The target is a bifunctional DNA primase/polymerase from Nocardiaceae, possibly a single domain of it.

Target sequence: MPEYLRMSARWVMWKLVTRGGLPTKMPIQPTGAPASSTDRATWSPWSRVKPAARKGFVLGEGIGCIDLDHCLIDGEPTDAAAAFLATLPPTYIEVSPSGDGLHVWGRIPAGRGRRYRTDDGLRVERYSTGRYITVTERPWRGSVCRLADLSDVS

Starting minibinder sequence: MSARLRRRILAAHERLEDDLFNNPNNPDPRSPNDPLIDAFLDRVLPLLGGQYDRRDYRRALRDFLANGGSAREFGRAFVAELDAQEARRRRRAA

Predicted complex (target, then binder):
Amino acid sequence: MPEYLRMSARWVMWKLVTRGGLPTKMPIQPTGAPASSTDRATWSPWSRVKPAARKGFVLGEGIGCIDLDHCLIDGEPTDAAAAFLATLPPTYIEVSPSGDGLHVWGRIPAGRGRRYRTDDGLRVERYSTGRYITVTERPWRGSVCRLADLSDVS
Amino acid sequence: MSARLRRRILAAHERLEDDLFNNPNNPDPRSPNDPLIDAFLDRVLPLLGGQYDRRDYRRALRDFLANGGSAREFGRAFVAELDAQEARRRRRAA
Repeated sequence: MPEYLRMSARWVMWKLVTRGGLPTKMPIQPTGAPASSTDRATWSPWSRVKPAARKGFVLGEGIGCIDLDHCLIDGEPTDAAAAFLATLPPTYIEVSPSGDGLHVWGRIPAGRGRRYRTDDGLRVERYSTGRYITVTERPWRGSVCRLADLSDVS
Repeated sequence: MSARLRRRILAAHERLEDDLFNNPNNPDPRSPNDPLIDAFLDRVLPLLGGQYDRRDYRRALRDFLANGGSAREFGRAFVAELDAQEARRRRRAA
């Protein structure tokens, strides 16, 4: 995992609970108190979340994520995913929690989230503010331990 | 619950996931005022036999999405909770 992510005090933990029989994904501080992706007083340094199985990084300050959904079949990228990945500068990439997607980490200017399909059908979501993204610590085999500039990625 | 009911609940959440992705007018798929969530609730709540309040389900789903979850993830967690509730009922009846 890139050192810049570890050096950032933008971490939360999270848990999956139920309330009234319905699922809730709750961001929390290491103390168990509620956290929020919009309240930096509730974020923690890496050292406090490092042992947690369920953690997230609050996007911002030039750090963003491209979420590629359903892009792996048995751990192998689809043709559409391979074509998209080939356009990227080498950067940090994690396998998503589901195991069939990829989280592409990099430097993305602050802006609105975007969703689109590539011409060959790949679903792409791009975020740079206003949320946390689960960090799986499962680097994809094409990953490097750096945050590339992704501002020119569509 | 029956395998058929489980499949229908999970399929409804998968459809919602696809509908939210295909909506070009919502730049954040976790927007709290998405009419696609209302259409989803029209489909899923009848499967649940009136056990879940529409406003509670909407709020739980929107909060889950806003906290980085997916509709697919929500559906899987919800089915797991329904199975857990049934298991608890069986233990009390035994």

All structures and effects on binding described here are computed, not measured.

For the first design, R30I, the predicted effect on binding is favorable. In the starting binder, the loop residue R30 lies against target R131, bringing like charges together. I30 is uncharged and only grazes target R115. Nearby, binder D28 gains packing on target G113 and a hydrogen bond to its backbone, while binder P29 loses contact with target R115 and Y127. Because isoleucine itself contributes so little contact, the benefit probably comes from removing a positive charge beside an arginine-rich surface. This design becomes the parent, the best so far and the basis for further mutation.

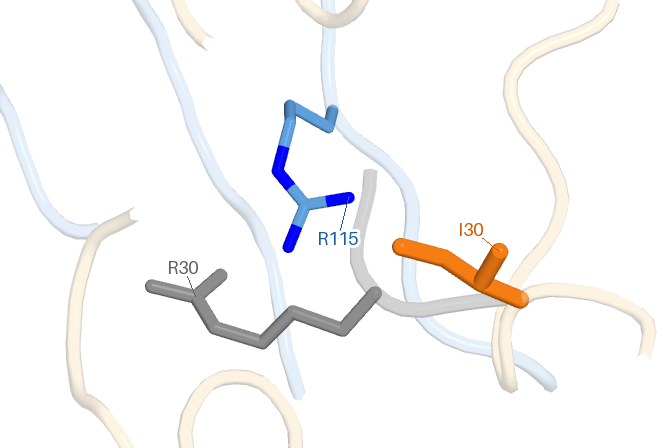
R30I near target R115, with the old binder laid onto the new pose, the old side chain in gray, the new one in orange and target residues in blue. Dashes in these pictures mark polar contacts in a single prediction; the discussion ignores those that don't recur across predictions.

Introducing F74I gives a large decline in predicted binding. In the parent, F74 of helix 4 packs against target P23. The mutant yields no reliable bound structure, so its contacts cannot be assessed. Aromatic rings stack well against proline, and isoleucine, although also hydrophobic, is branched near the backbone and offers no flat face. That difference in shape may explain the loss. The parent keeps F74.

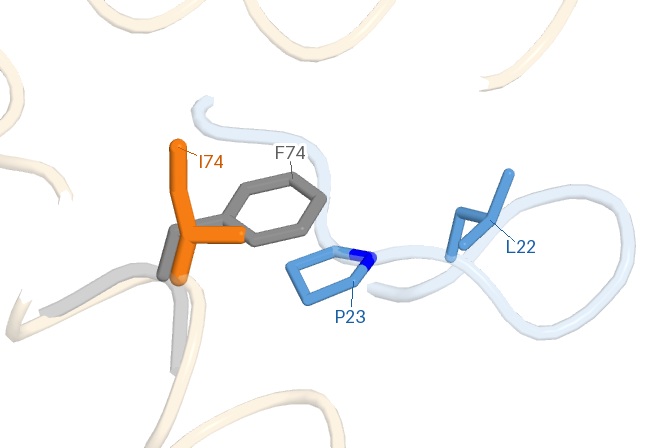
F74I beside target L22 and P23, with the variant laid onto the earlier design's pose.

N67Q ranks as a loss for predicted binding. N67, in helix 3, packs against target K25 and Y132. Q67 retains Y132 but exchanges K25 for target P27, and the neighboring binder residue G68 loses its backbone hydrogen bond to K25. Glutamine carries the same amide on a longer side chain, which suggests that the extra length disturbs a close fit at the end of the helix. The mutation is not retained.

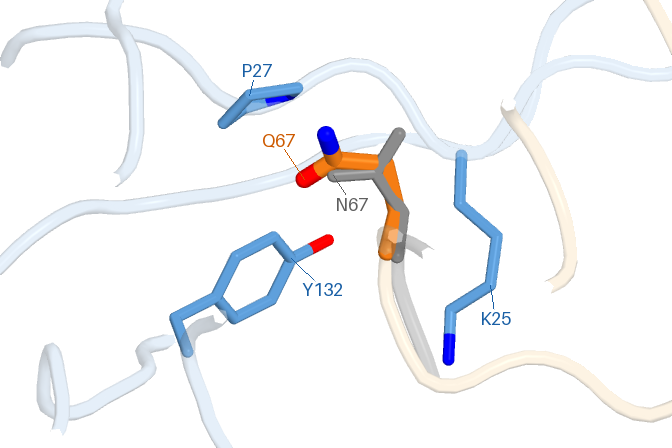
N67Q with target K25, P27 and Y132.

Modelled binding of the target deteriorates after F74H. Like the phenylalanine it replaces, H74 packs on target P23, and it adds a hydrogen bond to that residue's backbone. Binder A60 also gains a backbone hydrogen bond to target T24. However, binder F64 loses its packing on P23, and binder G68 loses its bond to target K25. The smaller, more polar ring appears to be a poorer partner for this nonpolar patch, and the new hydrogen bonds do not compensate. Together with the isoleucine result, this suggests that the position favors a ring that is both flat and hydrophobic. The parent is unchanged.

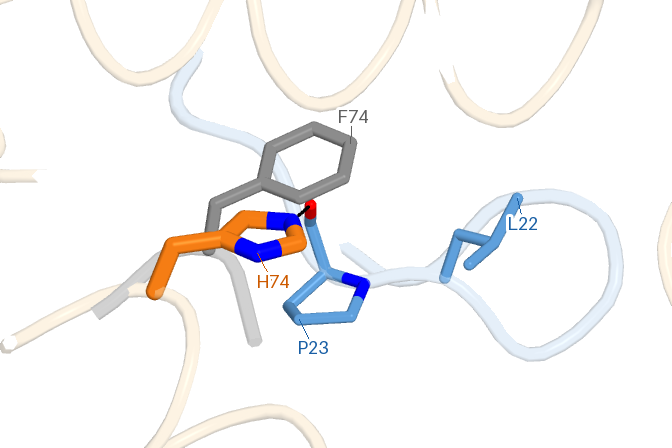
F74H beside target L22 and P23.

With P27E, the computed change in binding is an increase. The binder's loop residue P27 makes only marginal contact with target R112 and R115, whereas E27 forms a salt bridge with R112. Binder D28 gives up its hydrogen bond to the backbone of target G113. As with R30I, the loop becomes more negative, which plausibly suits the surrounding target arginines, although replacing proline may also give the loop more freedom to adjust. The design, carrying R30I/P27E, becomes the parent.

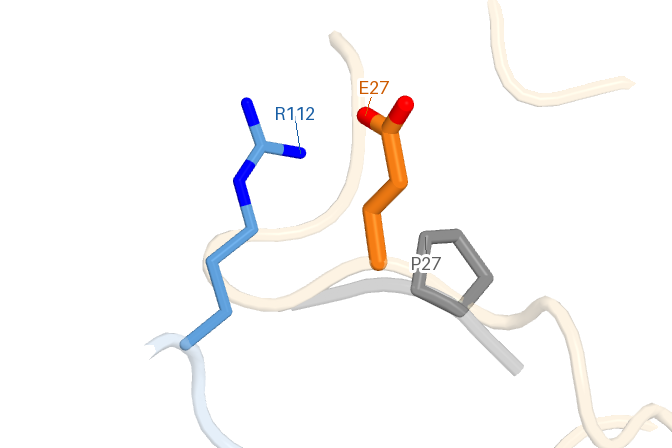
P27E with target R112.

For N22D/A77L, the prediction for binding is favorable. In helix 1, the hydrogen bond from N22 to target R117 becomes a salt bridge from D22. In helix 4, A77 packs only on target P23, while the larger L77 also reaches target L16. The salt bridge from binder E27 to target R112 is lost. Each mutation is chemically reasonable, one pairing opposite charges and the other covering more nonpolar surface, but their contributions cannot be separated in this design. Both are carried into the new parent.

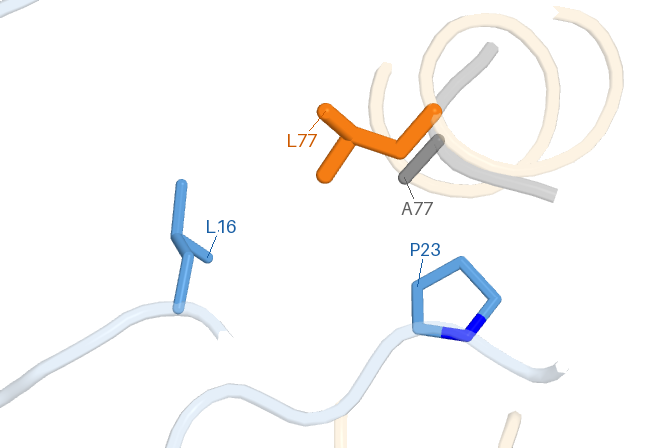
A77L with target L16 and P23.

Introducing E81A lowers predicted binding. E81, in helix 4, packs against target T18 and G21, whereas A81 is left with only a slight contact to G21. Elsewhere, the backbone hydrogen bond between binder F21 and target R117 disappears. The glutamate has no salt bridge to the target in the parent, so its value probably lies in its reach, which lets it cover a surface that alanine leaves open. E81 is kept.

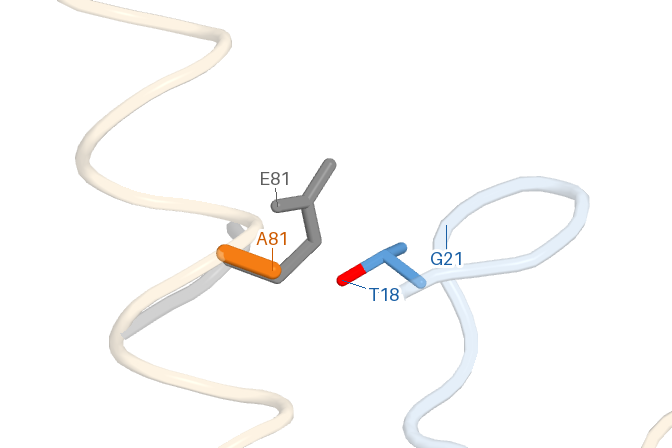
E81A with target T18 and G21.

D22W counts as a setback for modelled binding. The salt bridge from D22 to target R117 is replaced by packing of the tryptophan against the same arginine. Salt bridges appear elsewhere, from binder E27 to target R112 and from binder R72 to target D69, but the design still ranks below the parent. Tryptophan can stack on arginine, yet here its bulk, the loss of the charge pair, or both seem to outweigh that contact. The parent retains D22.

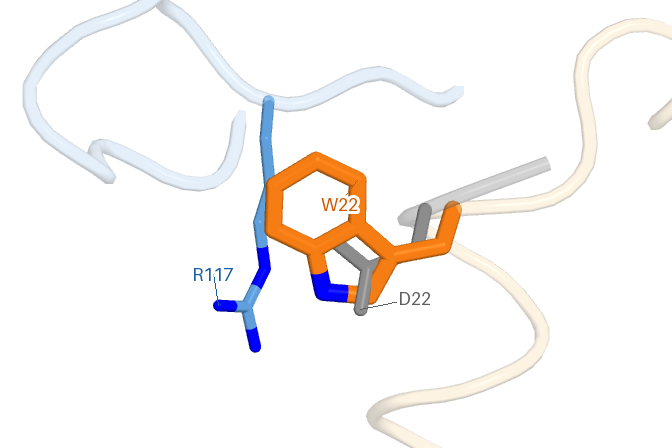
D22W with target R117.

Predicted binding deteriorates sharply after Y52L/N67D. The loop residue Y52 packs on target G21 and L22, while L52 only brushes target G20 and L22. In the current parent, N67 packs on target K25, P27 and Y132, hydrogen bonds to the backbone of K25, and uses its own backbone to bond to Y132. D67 keeps only faint contact with these residues. Binder N26 gains a backbone hydrogen bond to target R112, but the backbone bonds from binder F21 to target R117 and from binder L65 to target R131 are lost. Aspartate matches asparagine in size but cannot donate a side-chain hydrogen bond, and leucine lacks the broad ring of tyrosine. Either change could be responsible, and neither is kept.

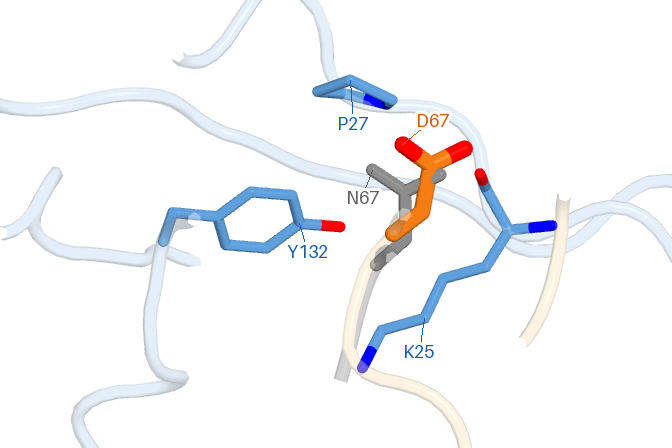
N67D with target K25, P27 and Y132.

With D28Q/N67T, the computed change in binding is a large decrease. The loop residue D28 forms a salt bridge with target R131 and packs on target G113 and Y127, whereas the neutral Q28 makes only a backbone-to-backbone hydrogen bond with G113. T67 still packs on target Y132 but loses the asparagine's hydrogen bonds and its contacts with target K25 and P27. Binder E27 regains its salt bridge to target R112, while binder F21 loses packing on target Y116 and V124. Both mutated sites are depleted, so the decline cannot be assigned to one of them. The parent stands.

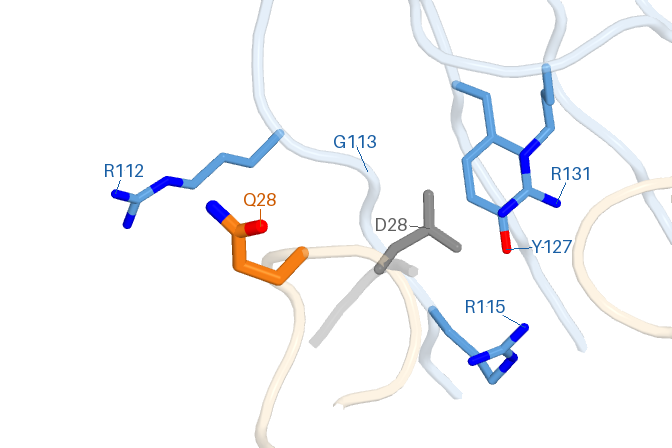
D28Q with target R112, G113, R115, Y127 and R131.

For D18S/P24Y, the predicted effect on binding is strongly unfavorable. D18, in helix 1, forms salt bridges with target R117 and R123, which S18 reduces to a hydrogen bond with R123. The loop residue P24 lightly contacts target R115 and Y116, and Y24 finds no stable partner on the target. Binder F21, N26 and E27 gain packing on target R117, Y127 and R112, respectively. Against this, binder E17 loses its salt bridge to R123, F21 its backbone bond to R117, and binder D28 its packing on target G113. Weaker charge pairing is a plausible cause, but the proline may also help to shape the loop. Both mutations are discarded.

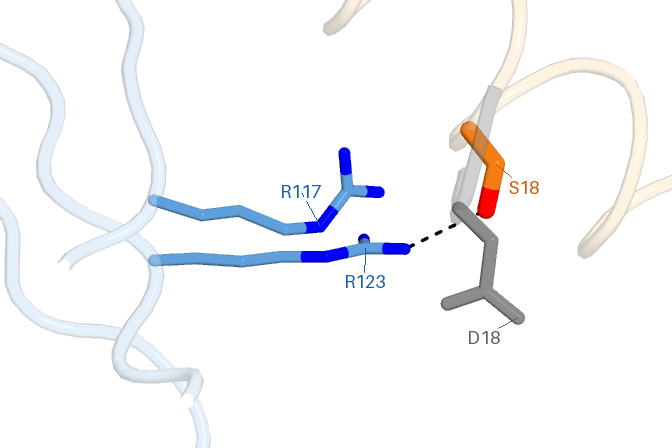
D18S with target R117 and R123.

Introducing E14A/F74V produces a steep fall in predicted binding. In the parent, E14 of helix 1 forms a salt bridge with target R123, and F74 packs on target P23. No dependable pose is obtained for the double mutant. Valine, like isoleucine, is branched and lacks a ring, so the result resembles that of F74I, but this design alone cannot exclude a cost from losing the E14 charge. The parent is retained.

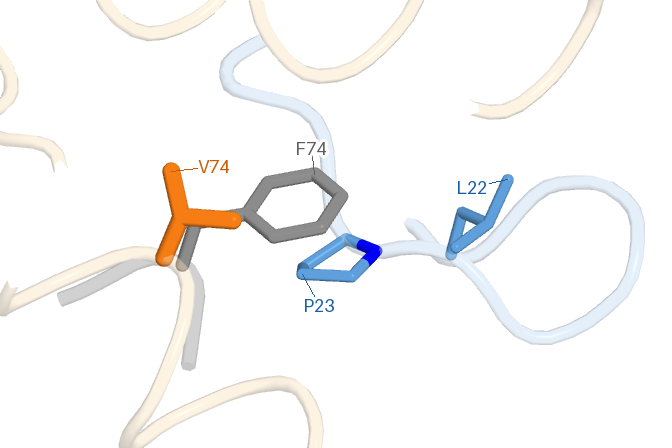
F74V beside target L22 and P23.

D22S ranks as neutral for predicted binding. S22 gives up the salt bridge and remains only loosely in contact with target R117. Its neighbors gain contacts: binder D18 forms a backbone hydrogen bond to R117, binder F21 packs on R117, and binder N26 bonds to the backbone of target R115. The salt bridge at position 22 therefore appears replaceable, which points to bulk as the likelier problem with tryptophan. With no clear advantage to serine, D22 stays.

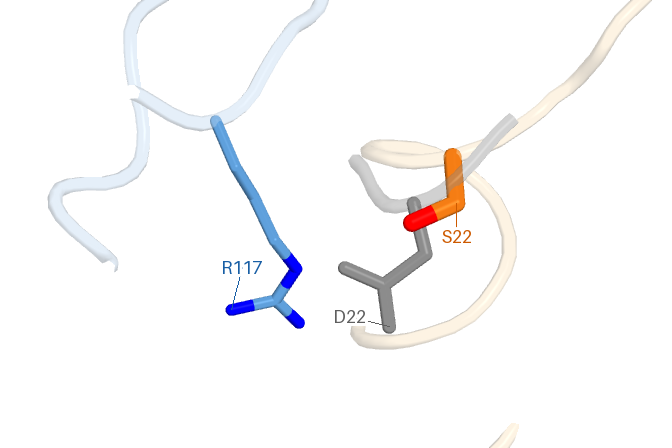
D22S with target R117.

Modelled binding of the target weakens after L77M/F78E. Both positions lie in helix 4. M77 preserves the leucine's contacts with target L16 and P23. F78 packs on target L22 and P23, whereas E78 keeps only P23, and binder Y52 gains a hydrogen bond to the backbone of target G21. Placing a carboxylate against this nonpolar surface seems the more likely cause, although the methionine is not tested separately. Neither mutation is carried forward.

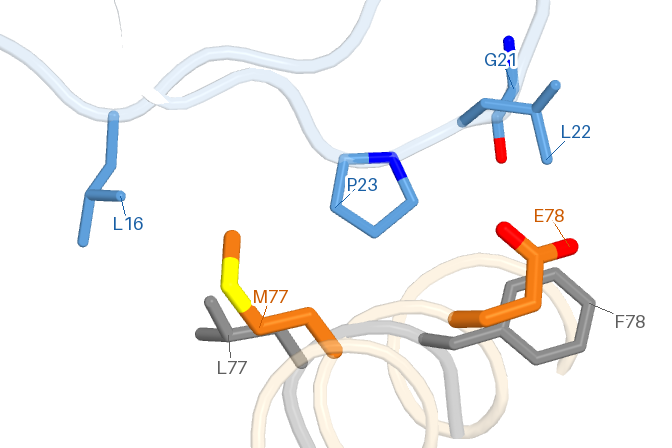
L77M/F78E with target L16, G21, L22 and P23.

With E14A alone, the computed binding is essentially unchanged. The salt bridge to target R123 is lost, A14 makes no persistent contact with the target, and binder R72 loses its hydrogen bond to target H70. Binder E17 and D18 also pair with R123 in the parent, which may make E14 redundant. This tolerance suggests that F74V is mainly responsible for the decline of E14A/F74V. The parent keeps E14.

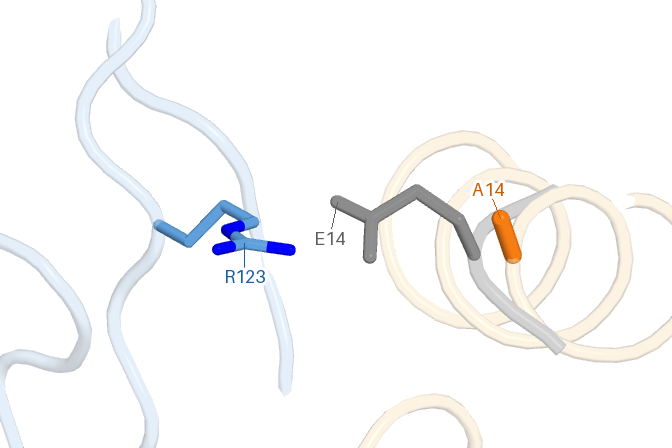
E14A with target R123.

The best design overall carries N22D/P27E/R30I/A77L and is predicted to bind far better than the starting minibinder, with a confidently modelled interface.

Final sequence: MSARLRRRILAAHERLEDDLFDNPNNEDPISPNDPLIDAFLDRVLPLLGGQYDRRDYRRALRDFLANGGSAREFGRLFVAELDAQEARRRRRAA

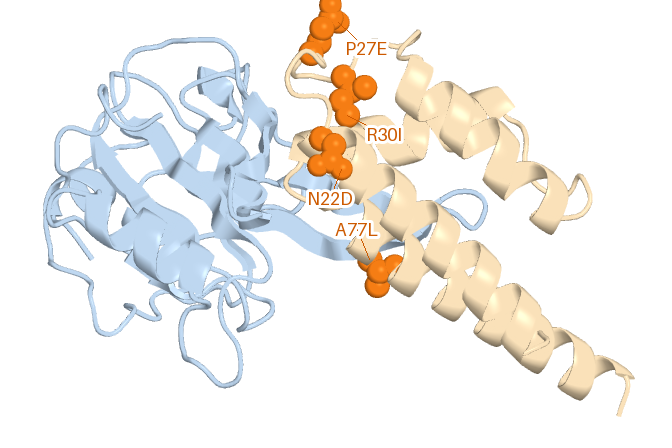
The whole final complex, with the target in pale blue, the binder in pale orange and the side chains that differ from the start as orange spheres.

The predictions favor a binder that combines hydrophobic packing on target L16, L22 and P23 with acidic residues facing the target's arginines. On the nonpolar patch, phenylalanine at binder position 74 has the clearest support, with Y52, Y57, F64, L77 and F78 supplying further packing and the long side chain of E81 reaching target T18 and G21. Position 67 favors asparagine, whose short amide fits beside target K25, P27 and Y132. On the charged surface, binder F21 lies against target R115, Y116 and R123 to E125, while binder D18 pairs with target R117 and R123 and binder D28 with target R131. The evidence for Y52, D18, D28, L77 and F78 comes only from paired mutations, and F21, Y57 and F64 are supported by their contacts alone.

The models also favor glutamate over proline at binder position 27, even though its salt bridge does not persist, and an uncharged residue over arginine at position 30. Position 14 tolerates alanine, and position 22 accepts aspartate or serine. The changes to avoid are positive charge beside target R131, branched or polar replacements for F74, a bulky residue at position 22, a longer amide at position 67, truncation of E81 and, probably, a charge at position 78.